Student: How does a minibinder hold on to a surface that mixes alanine-rich helix and aromatic side chains with acidic loops? It has to cover nonpolar patches without stranding charges away from water. The target is a GyrI-like domain-containing protein from Aestuariimicrobium.

Target sequence: MTFTIDTPEIVDAPEMPWVGVRHRVTMQQMDQPAQSFATVAAWIAEHGATSEGPPFYKYEVIDMEAELTVVAGFAVDEPQQPDDTVFVGTLPAGRYLTVTHVGHPQDLVEVTRQLLEYAASNGLTFDCTPDQREWAARLEFYVSDESADMTTWETELAFKLAD

Starting binder: RRRYRFSKKHKTYFQKIIDAMAEAKKKGKSMDDLRKKLEQYSSRFAKWIHKPFALFGFYYGFLSSNSSDSRRRRRRRRR

A model of the two together, with the target as the first chain:
Amino acid sequence: MTFTIDTPEIVDAPEMPWVGVRHRVTMQQMDQPAQSFATVAAWIAEHGATSEGPPFYKYEVIDMEAELTVVAGFAVDEPQQPDDTVFVGTLPAGRYLTVTHVGHPQDLVEVTRQLLEYAASNGLTFDCTPDQREWAARLEFYVSDESADMTTWETELAFKLAD
Amino acid sequence: RRRYRFSKKHKTYFQKIIDAMAEAKKKGKSMDDLRKKLEQYSSRFAKWIHKPFALFGFYYGFLSSNSSDSRRRRRRRRR
């Protein structure tokens, strides 16, 4: 299947607190982070917090031959205190290279490939280690998630740029 | 500046359930039915959001089959 992503945009975002669950998983275990969204959502409701956006993955470590470290979480209106159930953190303020994809989530591997090539072709540097293993904020926001027809789903990629 | 600038869409189903649970808690009502809905939805979400991605990685060894150049760029993202 061949497609070209929409032209990526650079968005200047403020620092945003989040609540989530951190996972160390292989690619074959990626259902585990998604299953924890219910835990995080319930936690937010029980603690009187307010979600400030769609559920997201934050990829902190990407090692496709070993394990990924992925936070499944929500941004929240105010910083929260961690406990035995959830982790907390912030999405760093600054510039993000962004693109929104409408389509089946299986497309996201190719969308990501094209986004990374766009950055390289345009001289953009991501906020990650030189080996591109550890990322400050490599985000996937699941913006539209109610339809059983996954070809209509919207996913927003937002990758923090180095400044 | 604004807190969240990546999405301007309506609340997701997760966020709608979060809001309903928060309202039930405020009124001192049970959240058990809403928690069950949340768990059902999370399971369905997990089935769809990652099943194709996991199968792709499992069956094709995605990065290793896409050549060393692609793997090198992706792994390093060197800049």

Tutor: Each mutation tests that balance. Every structure and outcome here is computed, and nothing said about binding comes from measurement. We compare each mutant with the parent sequence, meaning the best design so far.

Student: Take p.Ala46Val with p.Ile49Trp, in the binder's second helix. Ala46 touches target Ala34 and Gln35, while Ile49 sits among target Ala34, Pro105, Tyr142 and Trp153. What happens?

Tutor: The pair comes out behind in the prediction. Val46 adds target Asp31, but Trp49 trades the old partners for target Met30 and Tyr57, hydrogen bonding to the latter, and the binder shifts. The added bulk may fit poorly, though neither mutation is tested alone.

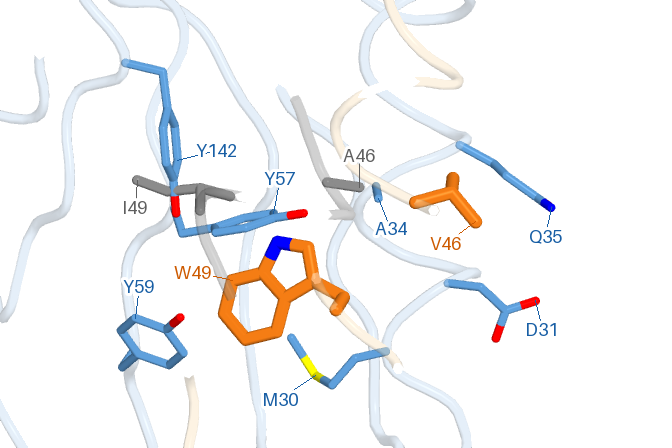
Mutations p.Ala46Val and p.Ile49Trp near target Met30, Ala34 and Tyr57, with old side chains in gray overlaid on the new pose, new ones in orange and target residues in blue. In every panel, a dashed line is a polar contact in that particular model; the text follows the consensus of the predictions, so the two can differ.

Student: What about p.His50Arg? That second-helix histidine lies against target Met30 and Asp31.

Tutor: It is predicted to be neutral, so the parent sequence stays. Arg50 keeps only target Asp31 and forms no salt bridge, which may be why the charge brings no advantage.

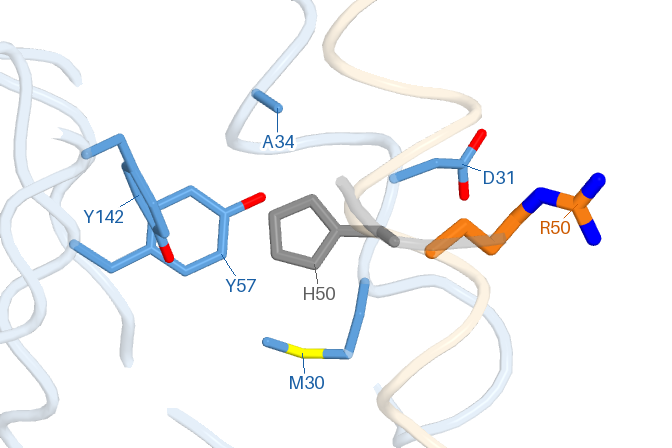
Mutation p.His50Arg with target Met30 and Asp31.

Student: In the first helix, Phe14 meets target Phe37, Pro55 and Phe74, and Ile18 meets target Ala41, Ala45 and Phe74. How do p.Phe14Met and p.Ile18Glu fare together?

Tutor: They bring a large predicted loss, and the binder can no longer be placed reliably. Removing an aromatic ring and bringing a carboxylate into a nonpolar patch could each be costly, but their shares cannot be separated.

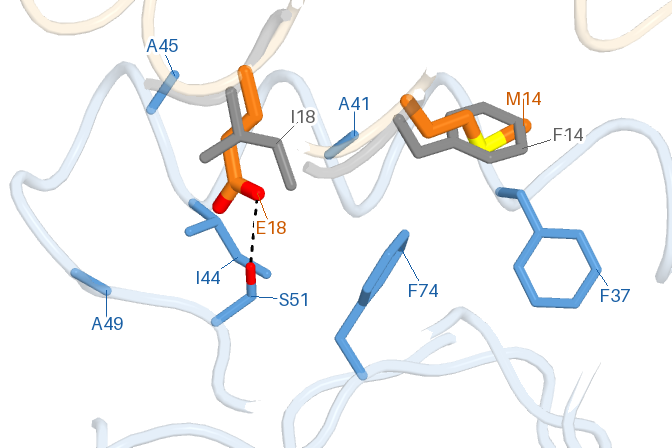
Mutations p.Phe14Met and p.Ile18Glu with target Phe37, Ala41 and Phe74.

Student: And p.Leu38Gln with p.Arg73Gln? Leu38, in the second helix, rests on target Ala38, Ala41 and Ala42. Arg73, in the third, has no lasting partner on the target.

Tutor: The calculation strongly disfavors this mutant and yields no trustworthy arrangement of the complex. I suspect the polar amide at binder position 38, since alanine methyl groups offer it no hydrogen bonds, but the other mutation may contribute.

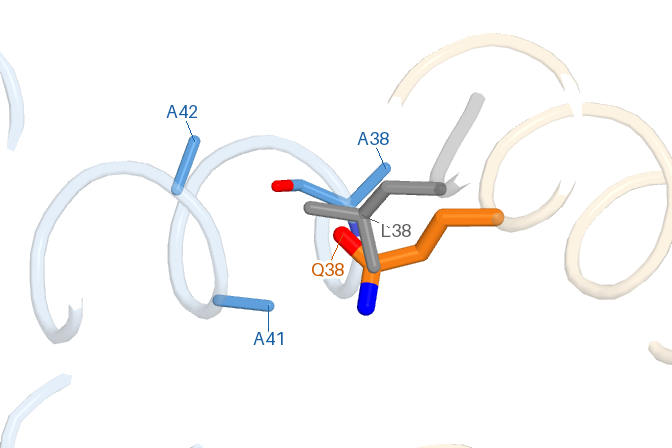
Mutation p.Leu38Gln with target Ala38, Ala41 and Ala42.

Student: Phe53, in the second helix, only grazes target Met27. What does p.Phe53Tyr do?

Tutor: It comes out ahead in the prediction and becomes the parent sequence. The binder repositions, with Tyr53 against target Pro105, Gln106 and Val109, and binder Lys8 gains a salt bridge to target Glu156. The ring's fuller engagement probably helps, although the added hydroxyl has no evident hydrogen bond partner in this model.

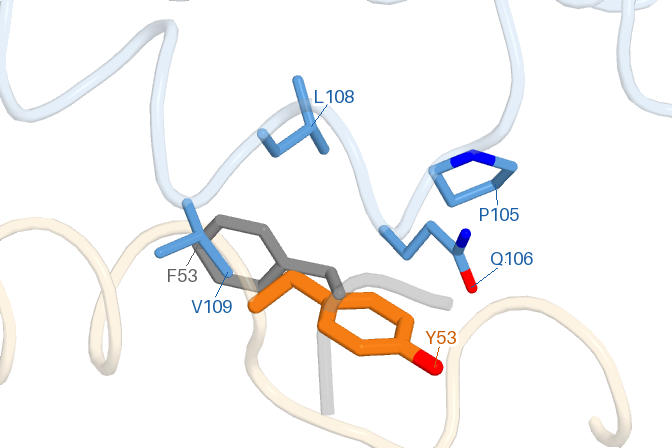
Mutation p.Phe53Tyr with target Pro105, Gln106 and Val109, the old binder overlaid on the new pose.

Student: Consider p.Leu38Ala with p.Pro52Ser, both in the second helix. Leu38 still covers the target's alanines, and Pro52 now touches target Met27 and Met30.

Tutor: This pair is predicted to be beneficial and is carried forward alongside Tyr53. The pose moves again. Binder Ala38 touches just the target's Ala38, and Ser52 lies against target Pro105 and Gln106. Binder Tyr53 now hydrogen bonds to target Glu140 and Tyr142, while binder Lys8 loses its salt bridge. A smaller nonpolar side chain may let the helix settle differently, and replacing proline may relax its backbone. Neither mutation can take the credit alone.

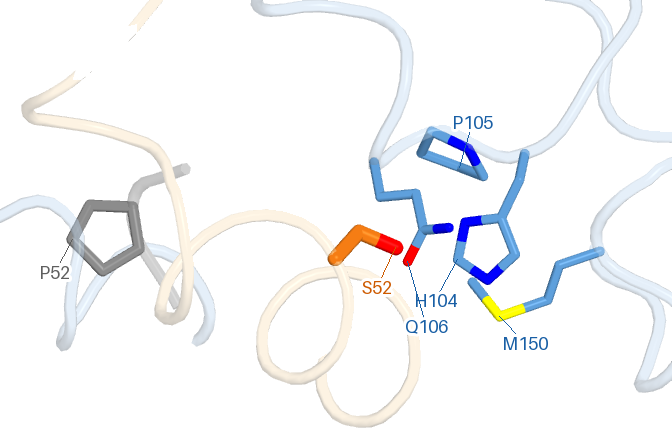
Mutation p.Pro52Ser with target Pro105 and Gln106, the old binder overlaid on the new pose.

Student: In that helix, Trp48 hydrogen bonds to target Glu146 and also contacts target Ala148, Met150 and Trp153. How does p.Trp48Tyr compare?

Tutor: The mutant is expected to be a weaker binder. Tyr48 retains target Met150 and Trp153 but loses Glu146 and Ala148. The larger indole seems better able to span the nonpolar residues while donating a hydrogen bond.

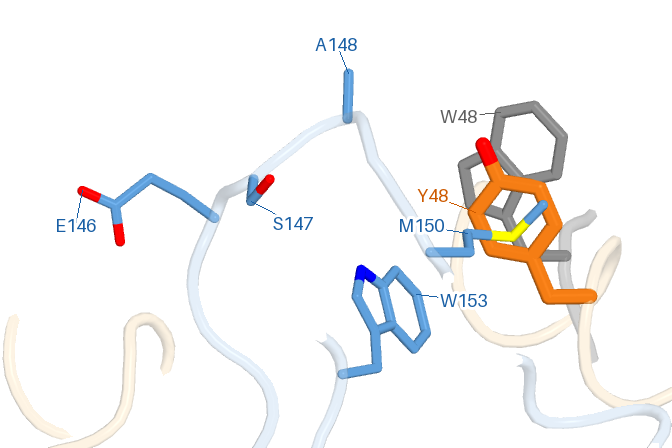
Mutation p.Trp48Tyr with target Glu146, Met150 and Trp153.

Student: Phe6, in the binder's opening loop, nestles among target Val11, Ala13, Tyr96, Phe141 and Ala158. What follows from p.Phe6Tyr?

Tutor: A predicted loss. The binder shifts, Tyr6 leaves that pocket for target Val143, and the backbone of binder Ser7 loses its hydrogen bond to target Glu156. The hydroxyl may be unwelcome in the pocket, with the displaced ring disturbing the wider fit.

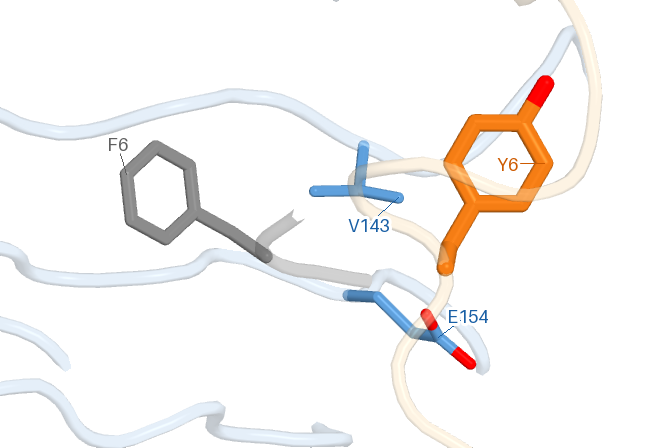
Mutation p.Phe6Tyr with target Val143 and Glu154, the old binder overlaid on the new pose.

Student: What about p.Tyr41Phe? This second-helix tyrosine leans on target Glu146 and hydrogen bonds to its backbone.

Tutor: It is disfavored by the calculation. Phe41 touches target Asp145 instead, and binder Arg44 and Trp48 also lose their links to target Glu146. The hydroxyl plausibly helps organize a polar network around that loop.

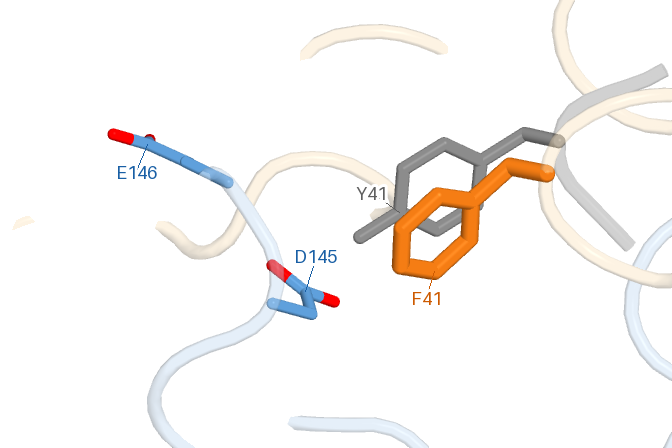
Mutation p.Tyr41Phe with target Asp145 and Glu146.

Student: Suppose p.Ala22Lys accompanies p.Trp48Tyr. Ala22, in the first helix, touches target Ala45, and Trp48 reaches from target Glu146 to Trp153.

Tutor: That mutant falls behind in the prediction. Lys22 adds target Gly48 and hydrogen bonds to target Thr50 and the Ala49 backbone, while Tyr48 keeps only target Met150. Since p.Trp48Tyr is disfavored alone, it could account for the result, and the lysine's new bonds do not rescue it.

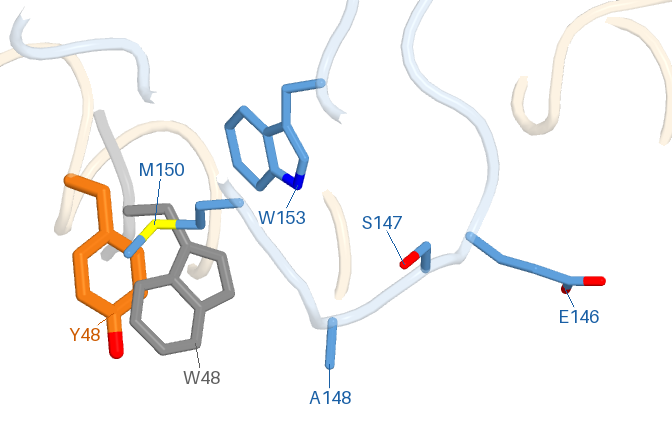
Mutation p.Trp48Tyr with target Glu146, Ala148, Met150 and Trp153.

Student: And p.Arg5Asp with p.Ala22Met? Arg5, in the opening loop, touches target Pro14, and Ala22 faces target Ala45.

Tutor: They are predicted to be strongly deleterious. Met22 adds target Gly48, but Asp5 holds no consistent contact, and binder Phe6 loses target Val11, Tyr96 and Ala158. Charge reversal may unsettle the loop, or methionine may crowd the first helix.

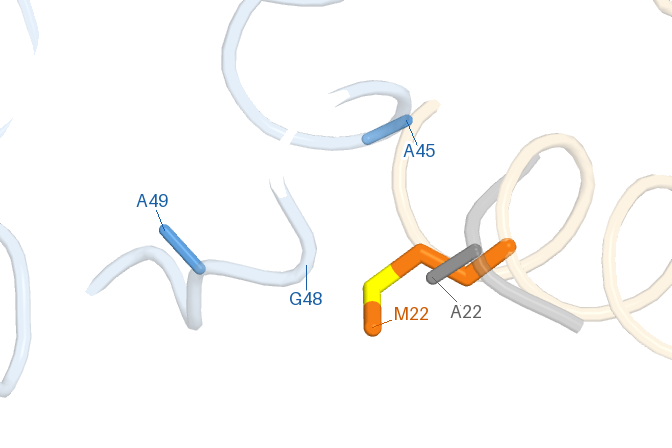
Mutation p.Ala22Met with target Ala45, Gly48 and Ala49.

Student: Arg44, in the second helix, forms a salt bridge with target Glu146. What comes of p.Arg44Lys?

Tutor: The prediction is essentially unchanged, and the parent sequence keeps arginine. Lys44 finds no regular partner on the target, which suggests that this salt bridge is dispensable.

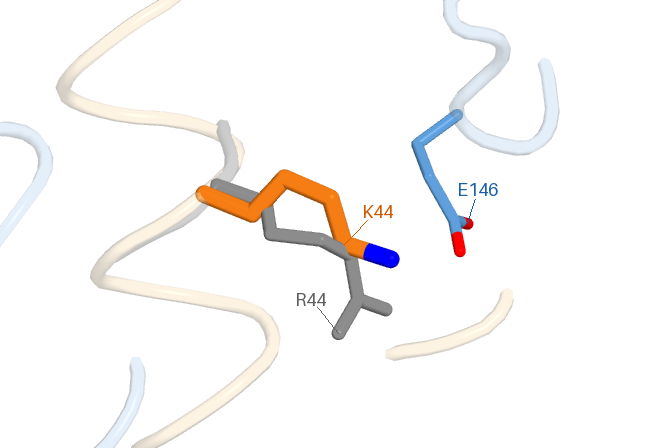
Mutation p.Arg44Lys with target Glu146.

Student: How about p.Lys25Phe with p.Asn66Ser? Lys25, in the first helix, lies against target Glu46. Asn66, in the third, makes no sustained target contact.

Tutor: This mutant is expected to bind more weakly. Phe25 still touches target Glu46, Ser66 remains unengaged, and binder Tyr13 loses its backbone hydrogen bond to target Asp145. Lysine probably suits an acidic neighbor better than a phenyl ring does, though that change is not isolated.

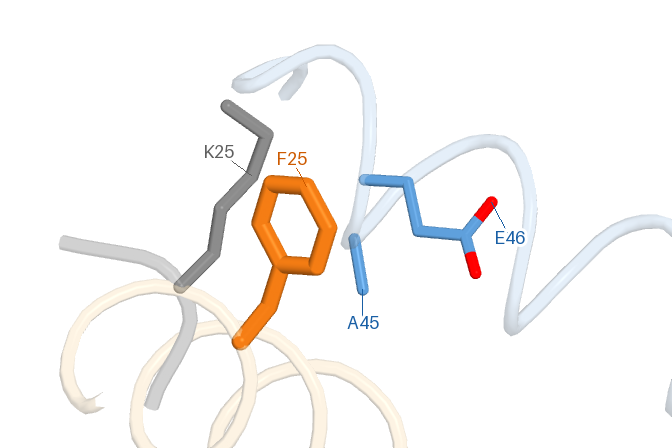
Mutation p.Lys25Phe with target Ala45 and Glu46.

Student: What of p.Phe6Met with p.Ala22Met? Phe6 occupies the pocket by target Tyr96 and Phe141, and Ala22 meets target Ala45.

Tutor: They come out far behind in the prediction. Met6 keeps only target Phe141, Met22 again adds target Gly48, and binder Ser7 and Trp48 lose hydrogen bonds. Both mutants containing Met22 fare very poorly, which casts suspicion on it without proving it responsible.

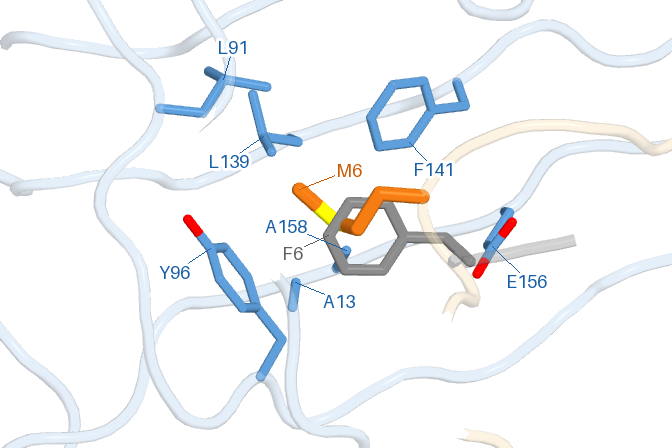
Mutation p.Phe6Met with target Tyr96, Phe141 and Ala158.

Student: And p.Phe6Val alone, replacing the ring in that same pocket?

Tutor: It is predicted to be neutral and is not carried forward by that tie; but compare it with another change in the opening loop before we examine its contacts.

Student: Then what about p.Arg1Lys, where the arginine has no persistent target contact?

Tutor: The calculation shows no real preference, so Arg1 stays. Lys1 merely brushes target Pro14, and exchanging positive side chains at a loose end probably changes little.

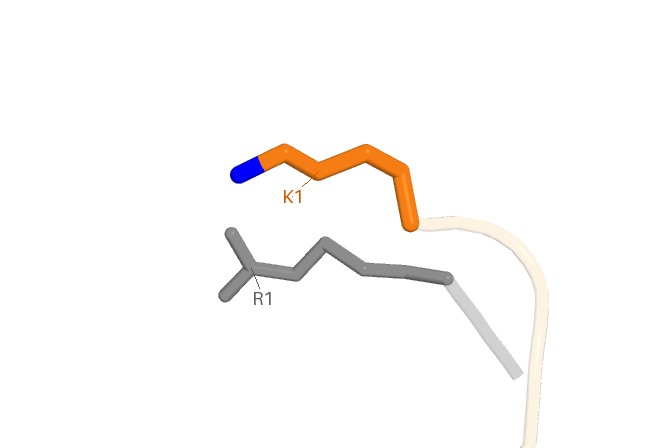
Mutation p.Arg1Lys, with no target residue near enough to draw.

Student: How does p.Phe6Val look, then, without the ring against target Val11, Ala13, Tyr96, Phe141 and Ala158?

Tutor: It comes out level with the parent sequence in the prediction, yet Val6 holds no steady contact and binder Ser7 loses its backbone bond to target Glu156. The contacts do not explain this tolerance. It means that vacating the pocket cannot by itself explain the tyrosine and methionine results.

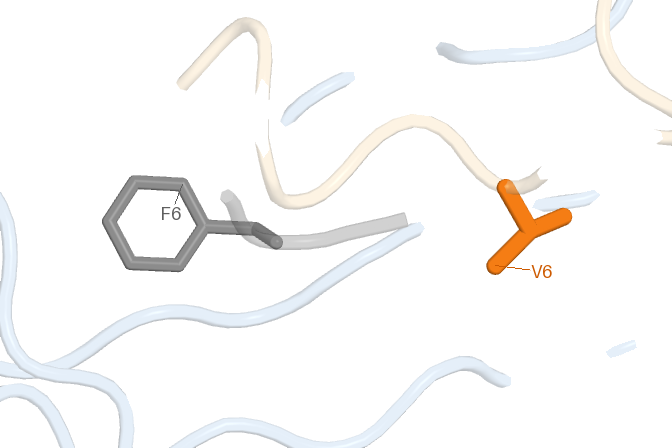
Mutation p.Phe6Val, with the old binder overlaid on the new pose and no target residue near enough to draw.

Student: Which design is best overall?

Tutor: The one carrying p.Leu38Ala, p.Pro52Ser and p.Phe53Tyr, which comes out far ahead of the start in the prediction.

Its sequence: RRRYRFSKKHKTYFQKIIDAMAEAKKKGKSMDDLRKKAEQYSSRFAKWIHKSYALFGFYYGFLSSNSSDSRRRRRRRRR

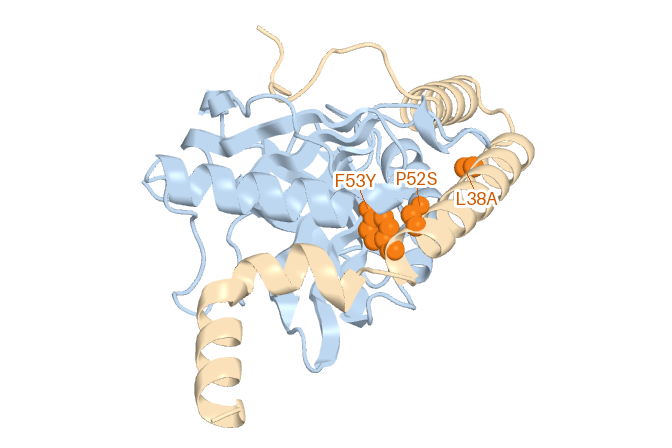
The whole final complex, with the target pale blue, the binder pale orange, and binder Ala38, Ser52 and Tyr53 as orange spheres.

Student: So what does this target want from a binder?

Tutor: The predictions favor a nonpolar center, with binder Phe14 and Ile18 by target Phe74, and binder Phe45 and Ile49 by target Tyr142. Around it they favor aromatics that also hydrogen bond: binder Tyr41 and Trp48 at target Glu146, and binder Tyr53 at target Glu140 and Tyr142. Small residues, binder Ala38 and Ser52, are favored as a pair. Binder positions 1, 44 and 50 tolerate the basic replacements tried, and position 6 accepts phenylalanine or valine but disfavors tyrosine.

The calculations argue against removing the hydroxyl at binder position 41 or shrinking the ring at 48. Less certainly, because the evidence comes from paired mutations, they disfavor polar side chains at binder positions 18 and 38, extra bulk at 22, 46 and 49, and losing the positive charge at 5 or 25.